Student: The target is a carboxypeptidase regulatory-like domain-containing protein, or possibly one domain of it: MPIITKPSSIPLATLLAGIALAGCQDSGPAIAPVSGTVTHHGKAVPNLTINFIPNNGRPSWGMTDSSGYYWLHWDEDHDGAEVGTHQVSVAFVPGSQGAESGRTKTPPATPAEQTAISSKYGIEKSPLILEVKPGSQTIDLKLD

The starting design is an 84-residue minibinder: SEERERLERLISLEKADDLIRQLREVMREIEAFPHLSRAEGRVLDAKLDFIEKRYGRVTLREQRGVLGTISEVREALARARAAQ

Here is the predicted structure of the unmutated complex.
């Protein structure tokens, strides 16, 4: 029979989450559903990871499907992003297919397009600062 | 009752292969960042946490394999952070 020895050293990340809850009226951060489409020069961009990174708190992420559509995941139980200001960045994951439920119709971005998008909108350089408001919303990303 | 229970398992279960695929995608993201920034680490933590909280939804037979892959990715993330 395994001994139930819960380590007294539960990860400090759990403690930080508890501190965040203690700062609120037991409701944690406000989460708003977010979805949208991503285009580059008017063309849908499939297989692109989208990151919404708040100044504090938990990042959200999603991935574009074959039509360039994405929606964000916050945690296992909530889709969307925390209300507030986010730096938004993108990344191509090697070997990934987007949220494909069948055959994709949009060709993948070429290596030259991937480089252009990543150099400007990657996590360290992205100029996209967007506000997530309360309530369900659509945020389209028009990458130039 | 047995048939109902099996159907309910199929409806609510995660596929271990899907979770392992998602974990391998996180691993490739770790490997693709030559210098793991604080922002990159925060995103990867969120993705890993999202996947980890679903591991209990696979069959008991498959949980060991998923946990092994989770441990592998966690160790890789820790190594990437220590290298900074």
């Amino acid at each position: 029979m395994p001994i139930i020895t819960k380590p007294s050293s539960i990860p400090l990340a759990t403690l930080l989450a508890g501190i965040a809850l203690a700062g609120c009226q037991d409701s944690g951060p406000a989460i708003a559903p977010v979805s949208g489409t991503v285009t580059h020069h008017g063309k849908a961009v499939p297989n692109l990871t989208i990151n919404f990174i708040p100044n504090n708190g938990r990042p959200s992420w999603g991935m574009t499907d074959s039509s360039g559509y994405y929606w964000l995941h916050w945690d296992e139980d909530h889709d969307g992003a925390e209300v507030g200001t986010h730096q938004v960045s993108v990344a191509f994951v090697p070997g990934s297919q987007g949220a494909e439920s069948g055959r994709t119709k949009t060709p993948p971005a070429t290596p030259a397009e991937q480089t252009a998008i990543s150099s400007k909108y990657g996590i360290e350089k992205s100029p996209l600062i967007l506000e997530v408001k309360p309530g369900s919303q659509t945020i389209d990303l028009k990458l130039d | 009752s047995e048939e109902r229970e099996r159907l309910e398992r199929l409806i609510s279960l995660e596929k271990a292969d899907d979770l392992i695929r998602q974990l391998r995608e996180v691993m490739r993201e770790i490997e693709a960042f030559p210098h793991l920034s604080r922002a990159e680490g925060r995103v990867l933590d969120a993705k890993l946490d999202f996947i980890e909280k679903r591991y209990g939804r696979v069959t008991l037979r498959e949980q060991r394999g998923v946990l092994g892959t989770i441990s592998e990715v966690r160790e890789a993330l820790a190594r990437a952070r220590a290298a900074q």

What site does it occupy?

Tutor: It lies across a face of strands and neighboring loops. Binder helix 3 makes most of the contacts, running from target I123 past P59, R58 and W61 to E76, while helix 2 reaches target V93 and P94. Every structure and every effect on binding here is computed, not measured.

Student: Does K47M in the binder raise binding?

Tutor: It doesn't; predicted binding falls sharply. K47, on helix 3, rests against target W61, and with methionine the binder has no reliable placement. Methionine is also long and flexible, so the missing charged amine may be what matters. The starting sequence remains the working design.

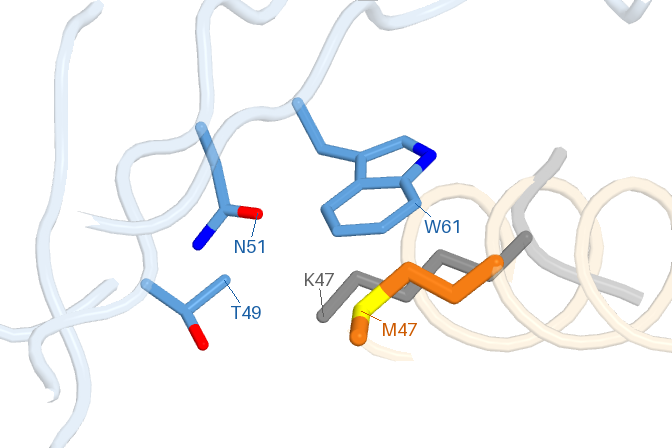
K47M is shown with the old side chain in gray, the new one in orange, and target T49, N51 and W61 in blue. In every panel, a dashed line is a polar contact in that particular model; the text follows the consensus of the predictions, so the two can differ.

Student: Does A46E leave affinity intact?

Tutor: No, predicted affinity drops steeply. A46, on helix 3, lies against target R58 and hydrogen-bonds to it through its own backbone. Glutamate might seem a natural partner for arginine, but no convincing complex emerges, perhaps because the space suits only a small side chain.

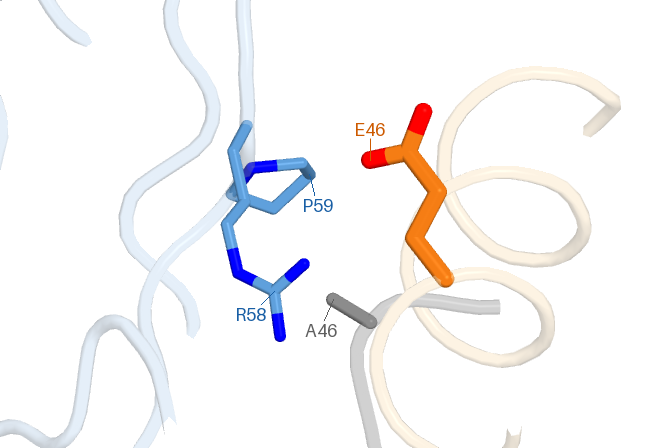
A46E is overlaid on the earlier pose beside target R58 and P59.

Student: Should K47E go into affinity maturation?

Tutor: No; it is predicted to undermine binding severely. The lysine beside target W61 becomes a shorter, negative residue, and the binder's position becomes uncertain. With both neutral and acidic replacements failing, the amine looks important.

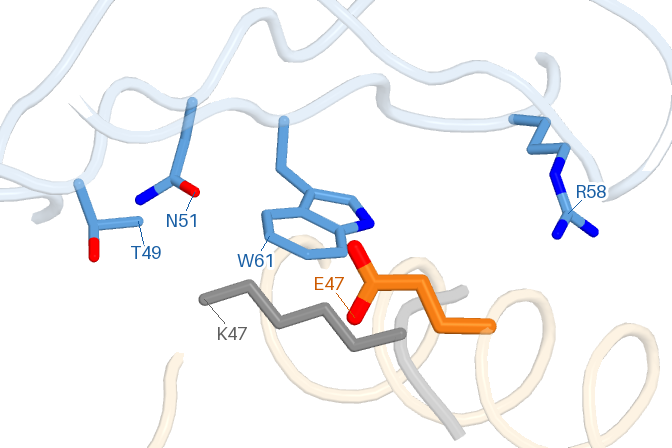
K47E is overlaid on the earlier pose near target T49, N51, R58 and W61.

Student: Gain, loss or no change from V43Q?

Tutor: A large predicted loss. V43, on helix 3, nestles among target N51, I53 and P59, whereas the variant has no dependable docking. A compact hydrocarbon probably suits this mostly nonpolar patch better than a longer, polar amide.

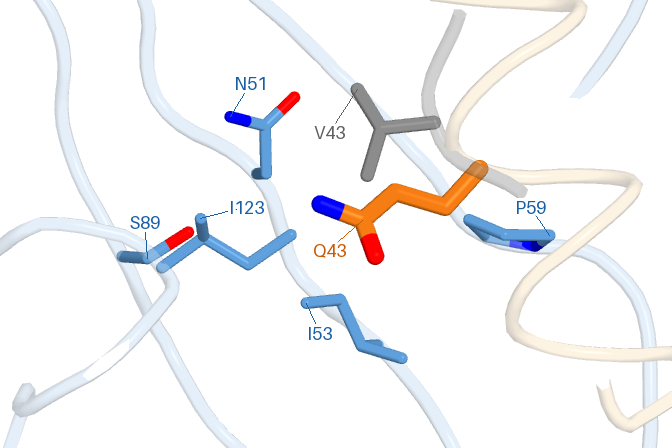
V43Q appears among target N51, I53, P59, S89 and I123.

Student: Estimate whether A46D improves, impairs or maintains binding.

Tutor: It is expected to impair it greatly. Alanine's close fit against target R58 again gives way to an uncertain placement. Even the shorter acid fails, which suggests that added bulk, negative charge or both are unwelcome here.

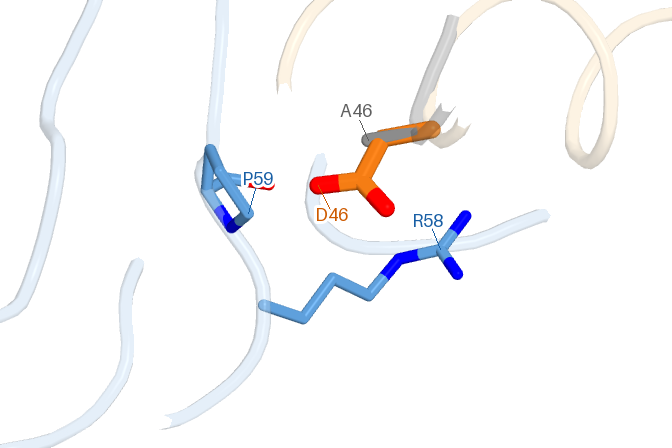
A46D is overlaid on the earlier pose next to target R58 and P59.

Student: Should I expect R64L to leave binding intact, or change it?

Tutor: Expect a large change for the better. R64, on helix 4, has no consistent partner, but leucine settles against target M63 and V93, plausibly shielding their nonpolar surfaces from water. The binder also shifts: its V43 reaches target I123 and its K47 hydrogen-bonds to target N51. Binder R28 loses its bond to the target P94 backbone, and binder D49 nears the similarly charged target E76, but these costs seem outweighed. This variant becomes the working design.

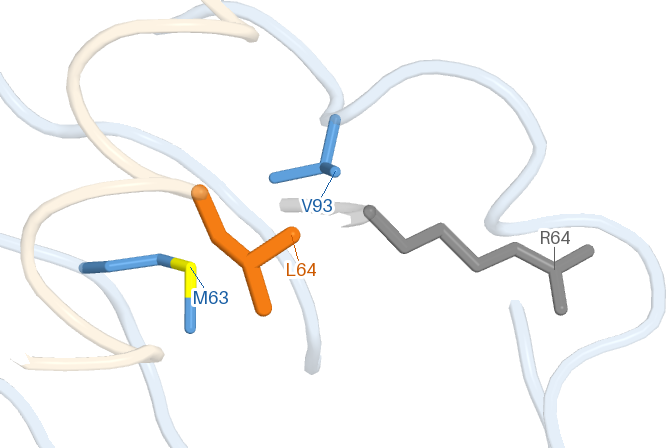
R64L is shown with target M63 and V93, the old binder overlaid on the new pose.

Student: With L64 in place, does K47M raise binding?

Tutor: It doesn't; computed binding is again far lower, with no trustworthy pose. K47 now both touches target W61 and hydrogen-bonds to target N51. Methionine's side chain cannot donate that bond, which fits the idea that the amine matters.

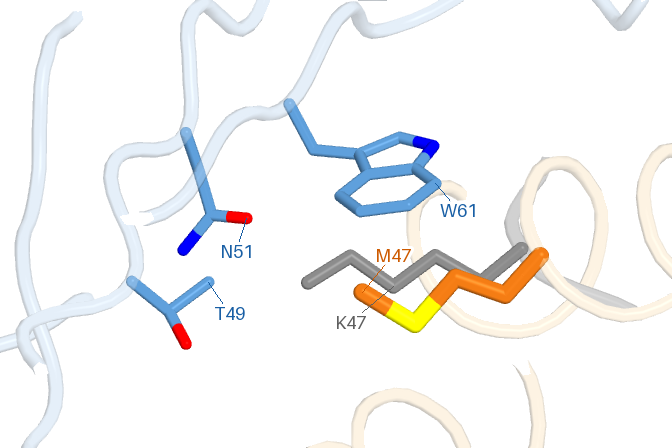
K47M appears beside target T49, N51 and W61.

Student: Is affinity intact after E31K?

Tutor: No, modelled affinity falls a long way. Neither residue at this helix 2 position holds a target contact, yet the binder moves. Its R28 and E29 meet target P94, while V43 leaves target I123 and K47 loses its bond to target N51. The contacts don't explain why reversing this charge moves it.

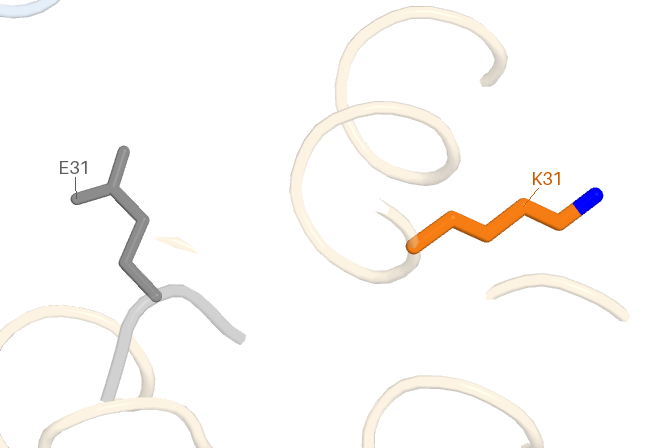
E31K is shown with the old binder overlaid on the new pose and no target residue close enough to draw.

Student: Does L64Y belong in affinity maturation?

Tutor: No; it seems to weaken predicted binding badly. Leucine's contacts with target M63 and V93 vanish, and tyrosine finds no lasting partner. In the shifted pose, binder S37 gains a hydrogen bond to target E124, but K47 loses its bond to target N51. The bulky ring probably fits poorly where leucine sits.

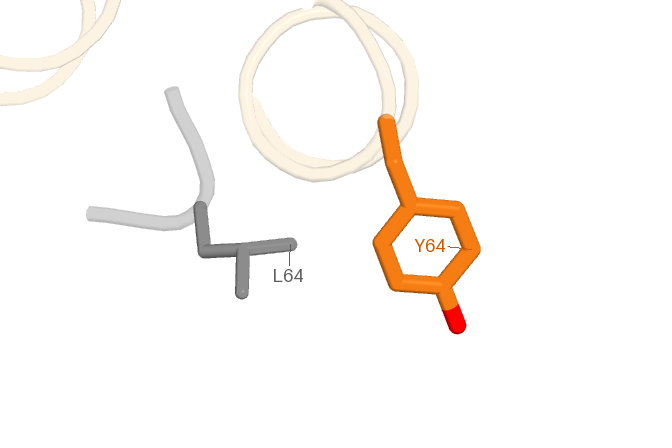
L64Y is shown with the old binder overlaid on the new pose and no target residue within drawing range.

Student: Is R61E a gain, a loss or neither?

Tutor: A heavy computed loss. R61, on helix 4, lies against target M63 and W71, hydrogen-bonding to the W71 backbone and to H73. With glutamate, the binder cannot be placed reliably, presumably because it lacks arginine's reach and hydrogen-bond donors.

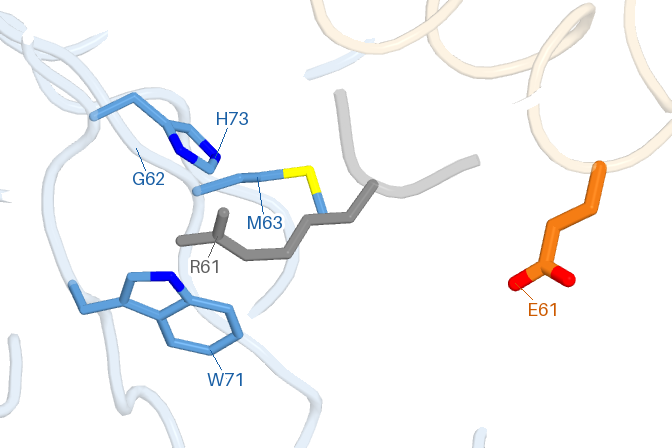
R61E is overlaid on the earlier pose by target G62, M63, W71 and H73.

Student: Is R42S likely to improve, impair or maintain binding?

Tutor: The prediction is a severe impairment. R42, on helix 3, hydrogen-bonds to the backbone of target P54 and G57 and leans on P59. Serine is probably too short to span that loop, and the variant finds no clear docking.

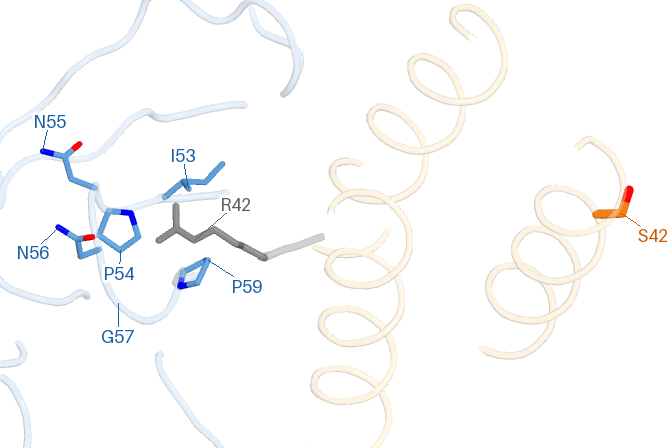
R42S is overlaid on the earlier pose near target I53, P54, N55, N56, G57 and P59.

Student: Should I expect E40M to preserve binding or change it?

Tutor: Expect it to become much worse. E40, on helix 3, touches target I123 near the negative E124, so removing its charge looks attractive. Methionine still touches I123, but the pose shifts. Binder R57 gains a salt bridge with target D77, while binder V43, A46 and K47 lose contacts with target I123, P59 and N51, respectively. That rearrangement may cost more than easing the repulsion saves.

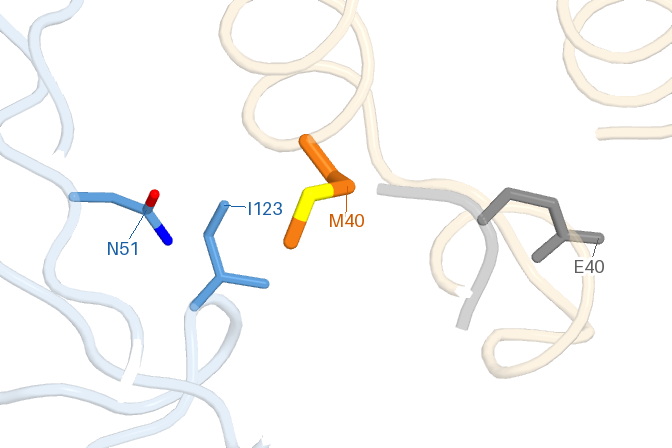
E40M is shown with target N51 and I123, the old binder overlaid on the new pose.

Student: Say whether F50M raises binding.

Tutor: It doesn't; it lowers predicted binding greatly. F50, on helix 3, sits among target W61, H73, D75 and E76, and methionine leaves the complex unresolved. A flexible chain probably cannot replace a broad, rigid ring against those aromatic neighbors.

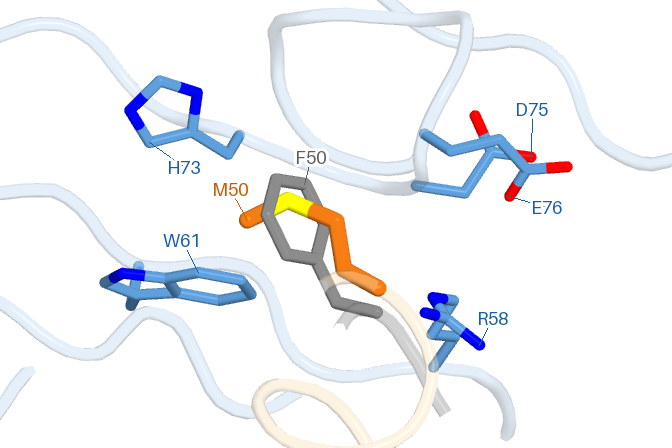
F50M appears among target R58, W61, H73, D75 and E76.

Student: Does E72K leave the binder's affinity intact?

Tutor: No, computed affinity drops sharply. E72, on helix 4, touches target A91 and I123 and hydrogen-bonds to the I123 backbone. Lysine keeps no regular contact, and in the shifted pose binder K47 also loses its bond to target N51. The position seems to need a hydrogen-bond acceptor, which lysine's side chain lacks.

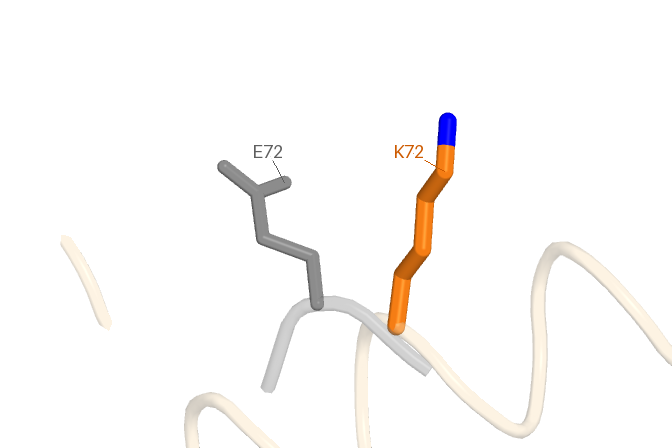
E72K is shown with the old binder overlaid on the new pose and no target residue near enough to include.

Student: Should L64G go into affinity maturation?

Tutor: No; predicted binding suffers greatly. Glycine has no side chain to cover target M63 and V93, and it can loosen a helix. The binder moves, its S37 meeting target E124 while R61 stops resting against target M63 and W71. Leucine's benefit therefore seems to come from its own fit, beyond simply removing arginine.

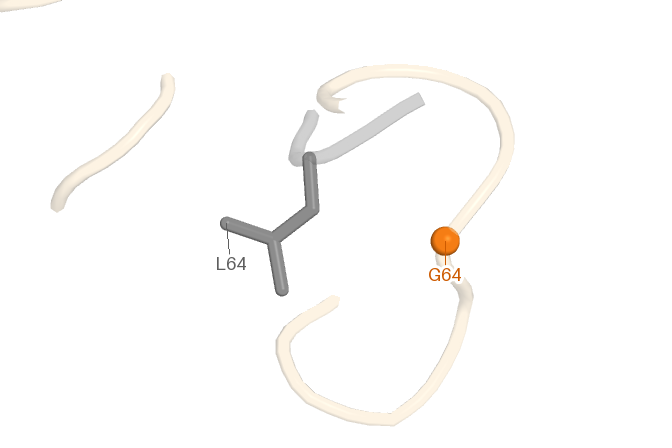
L64G is shown with the old binder overlaid on the new pose and no target residue close enough to draw.

Student: Gain, loss or no change from G65V?

Tutor: Essentially no change in predicted binding. G65, on helix 4, makes a backbone hydrogen bond to target T49, whereas valine presses against target T49, W61 and M63. Binder A76 also reaches target E124, but F50 loses target H73, L64 loses target M63, and R54 loses a bond to the target E76 backbone. These may cancel out. The working design keeps glycine, with R64L still its only change.

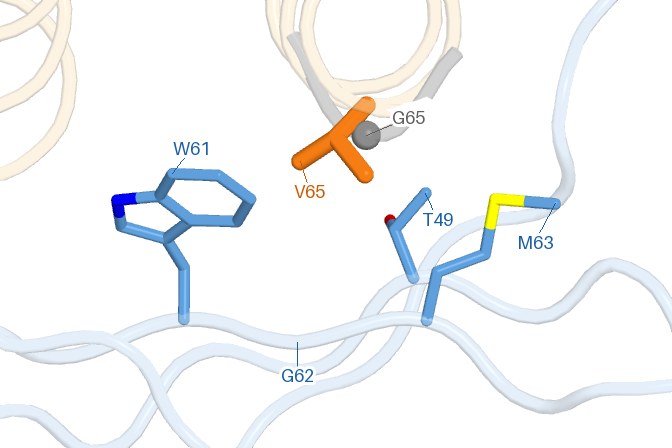
G65V appears beside target T49, W61, G62 and M63.

Student: Estimate whether Q63Y improves, impairs or maintains binding.

Tutor: It is predicted to improve it. Neither glutamine nor tyrosine at this helix 4 position touches the target consistently. Elsewhere, binder E3 gains hydrogen bonds to target S66 while approaching the similarly charged D65. Binder R42 loses its contact with target P59, and R54 its bond to the target E76 backbone. The benefit may be indirect, as the contacts don't establish a cause. Q63Y joins the working design.

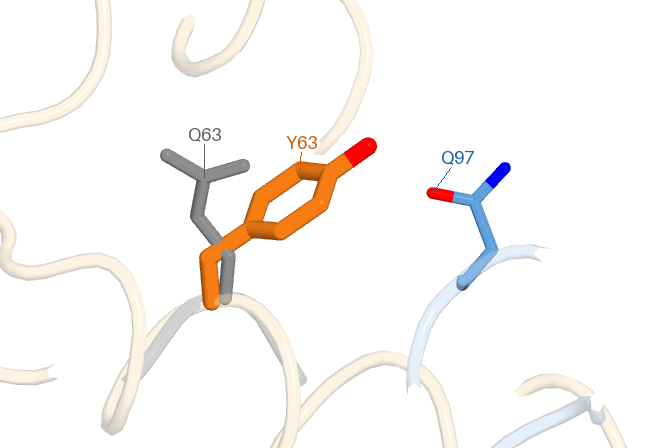
Q63Y is shown with target Q97.

Student: Which design comes out best overall?

Tutor: The one carrying R64L and Q63Y, with a confidently modelled interface and far better predicted binding than the start: SEERERLERLISLEKADDLIRQLREVMREIEAFPHLSRAEGRVLDAKLDFIEKRYGRVTLREYLGVLGTISEVREALARARAAQ

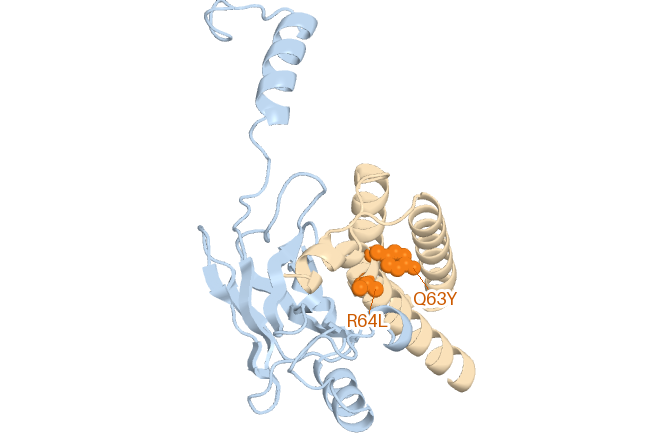
The whole final complex shows the target in pale blue and the binder in pale orange, with side chains that differ from the start as orange spheres.

Student: What does this target want from a binder?

Tutor: The predictions favor an interface carried by binder helices 3 and 4. On helix 3, they favor long R42 for bonding to the target's loop backbone, compact nonpolar V43 by target I53 and P59, and small A46 against target R58. They also favor the amine of K47 by target N51 and the ring of F50 by target W61 and H73.

On helix 4, they favor R61 donating hydrogen bonds around target W71 and H73, a medium-sized aliphatic L64 over target M63 and V93, and E72 accepting a bond from the target I123 backbone. Binder Y63 is preferred for unclear reasons, and position 65 tolerates glycine or valine.

They disfavor acids at binder positions 46, 47 and 61, serine at 42, glutamine at 43, methionine at 40, 47 or 50, and lysine at 31 or 72. At 64, arginine, tyrosine and glycine all fall well short of leucine. Overall, the predictions reward close fit and well-placed hydrogen bonds more dependably than simply matching nearby charges.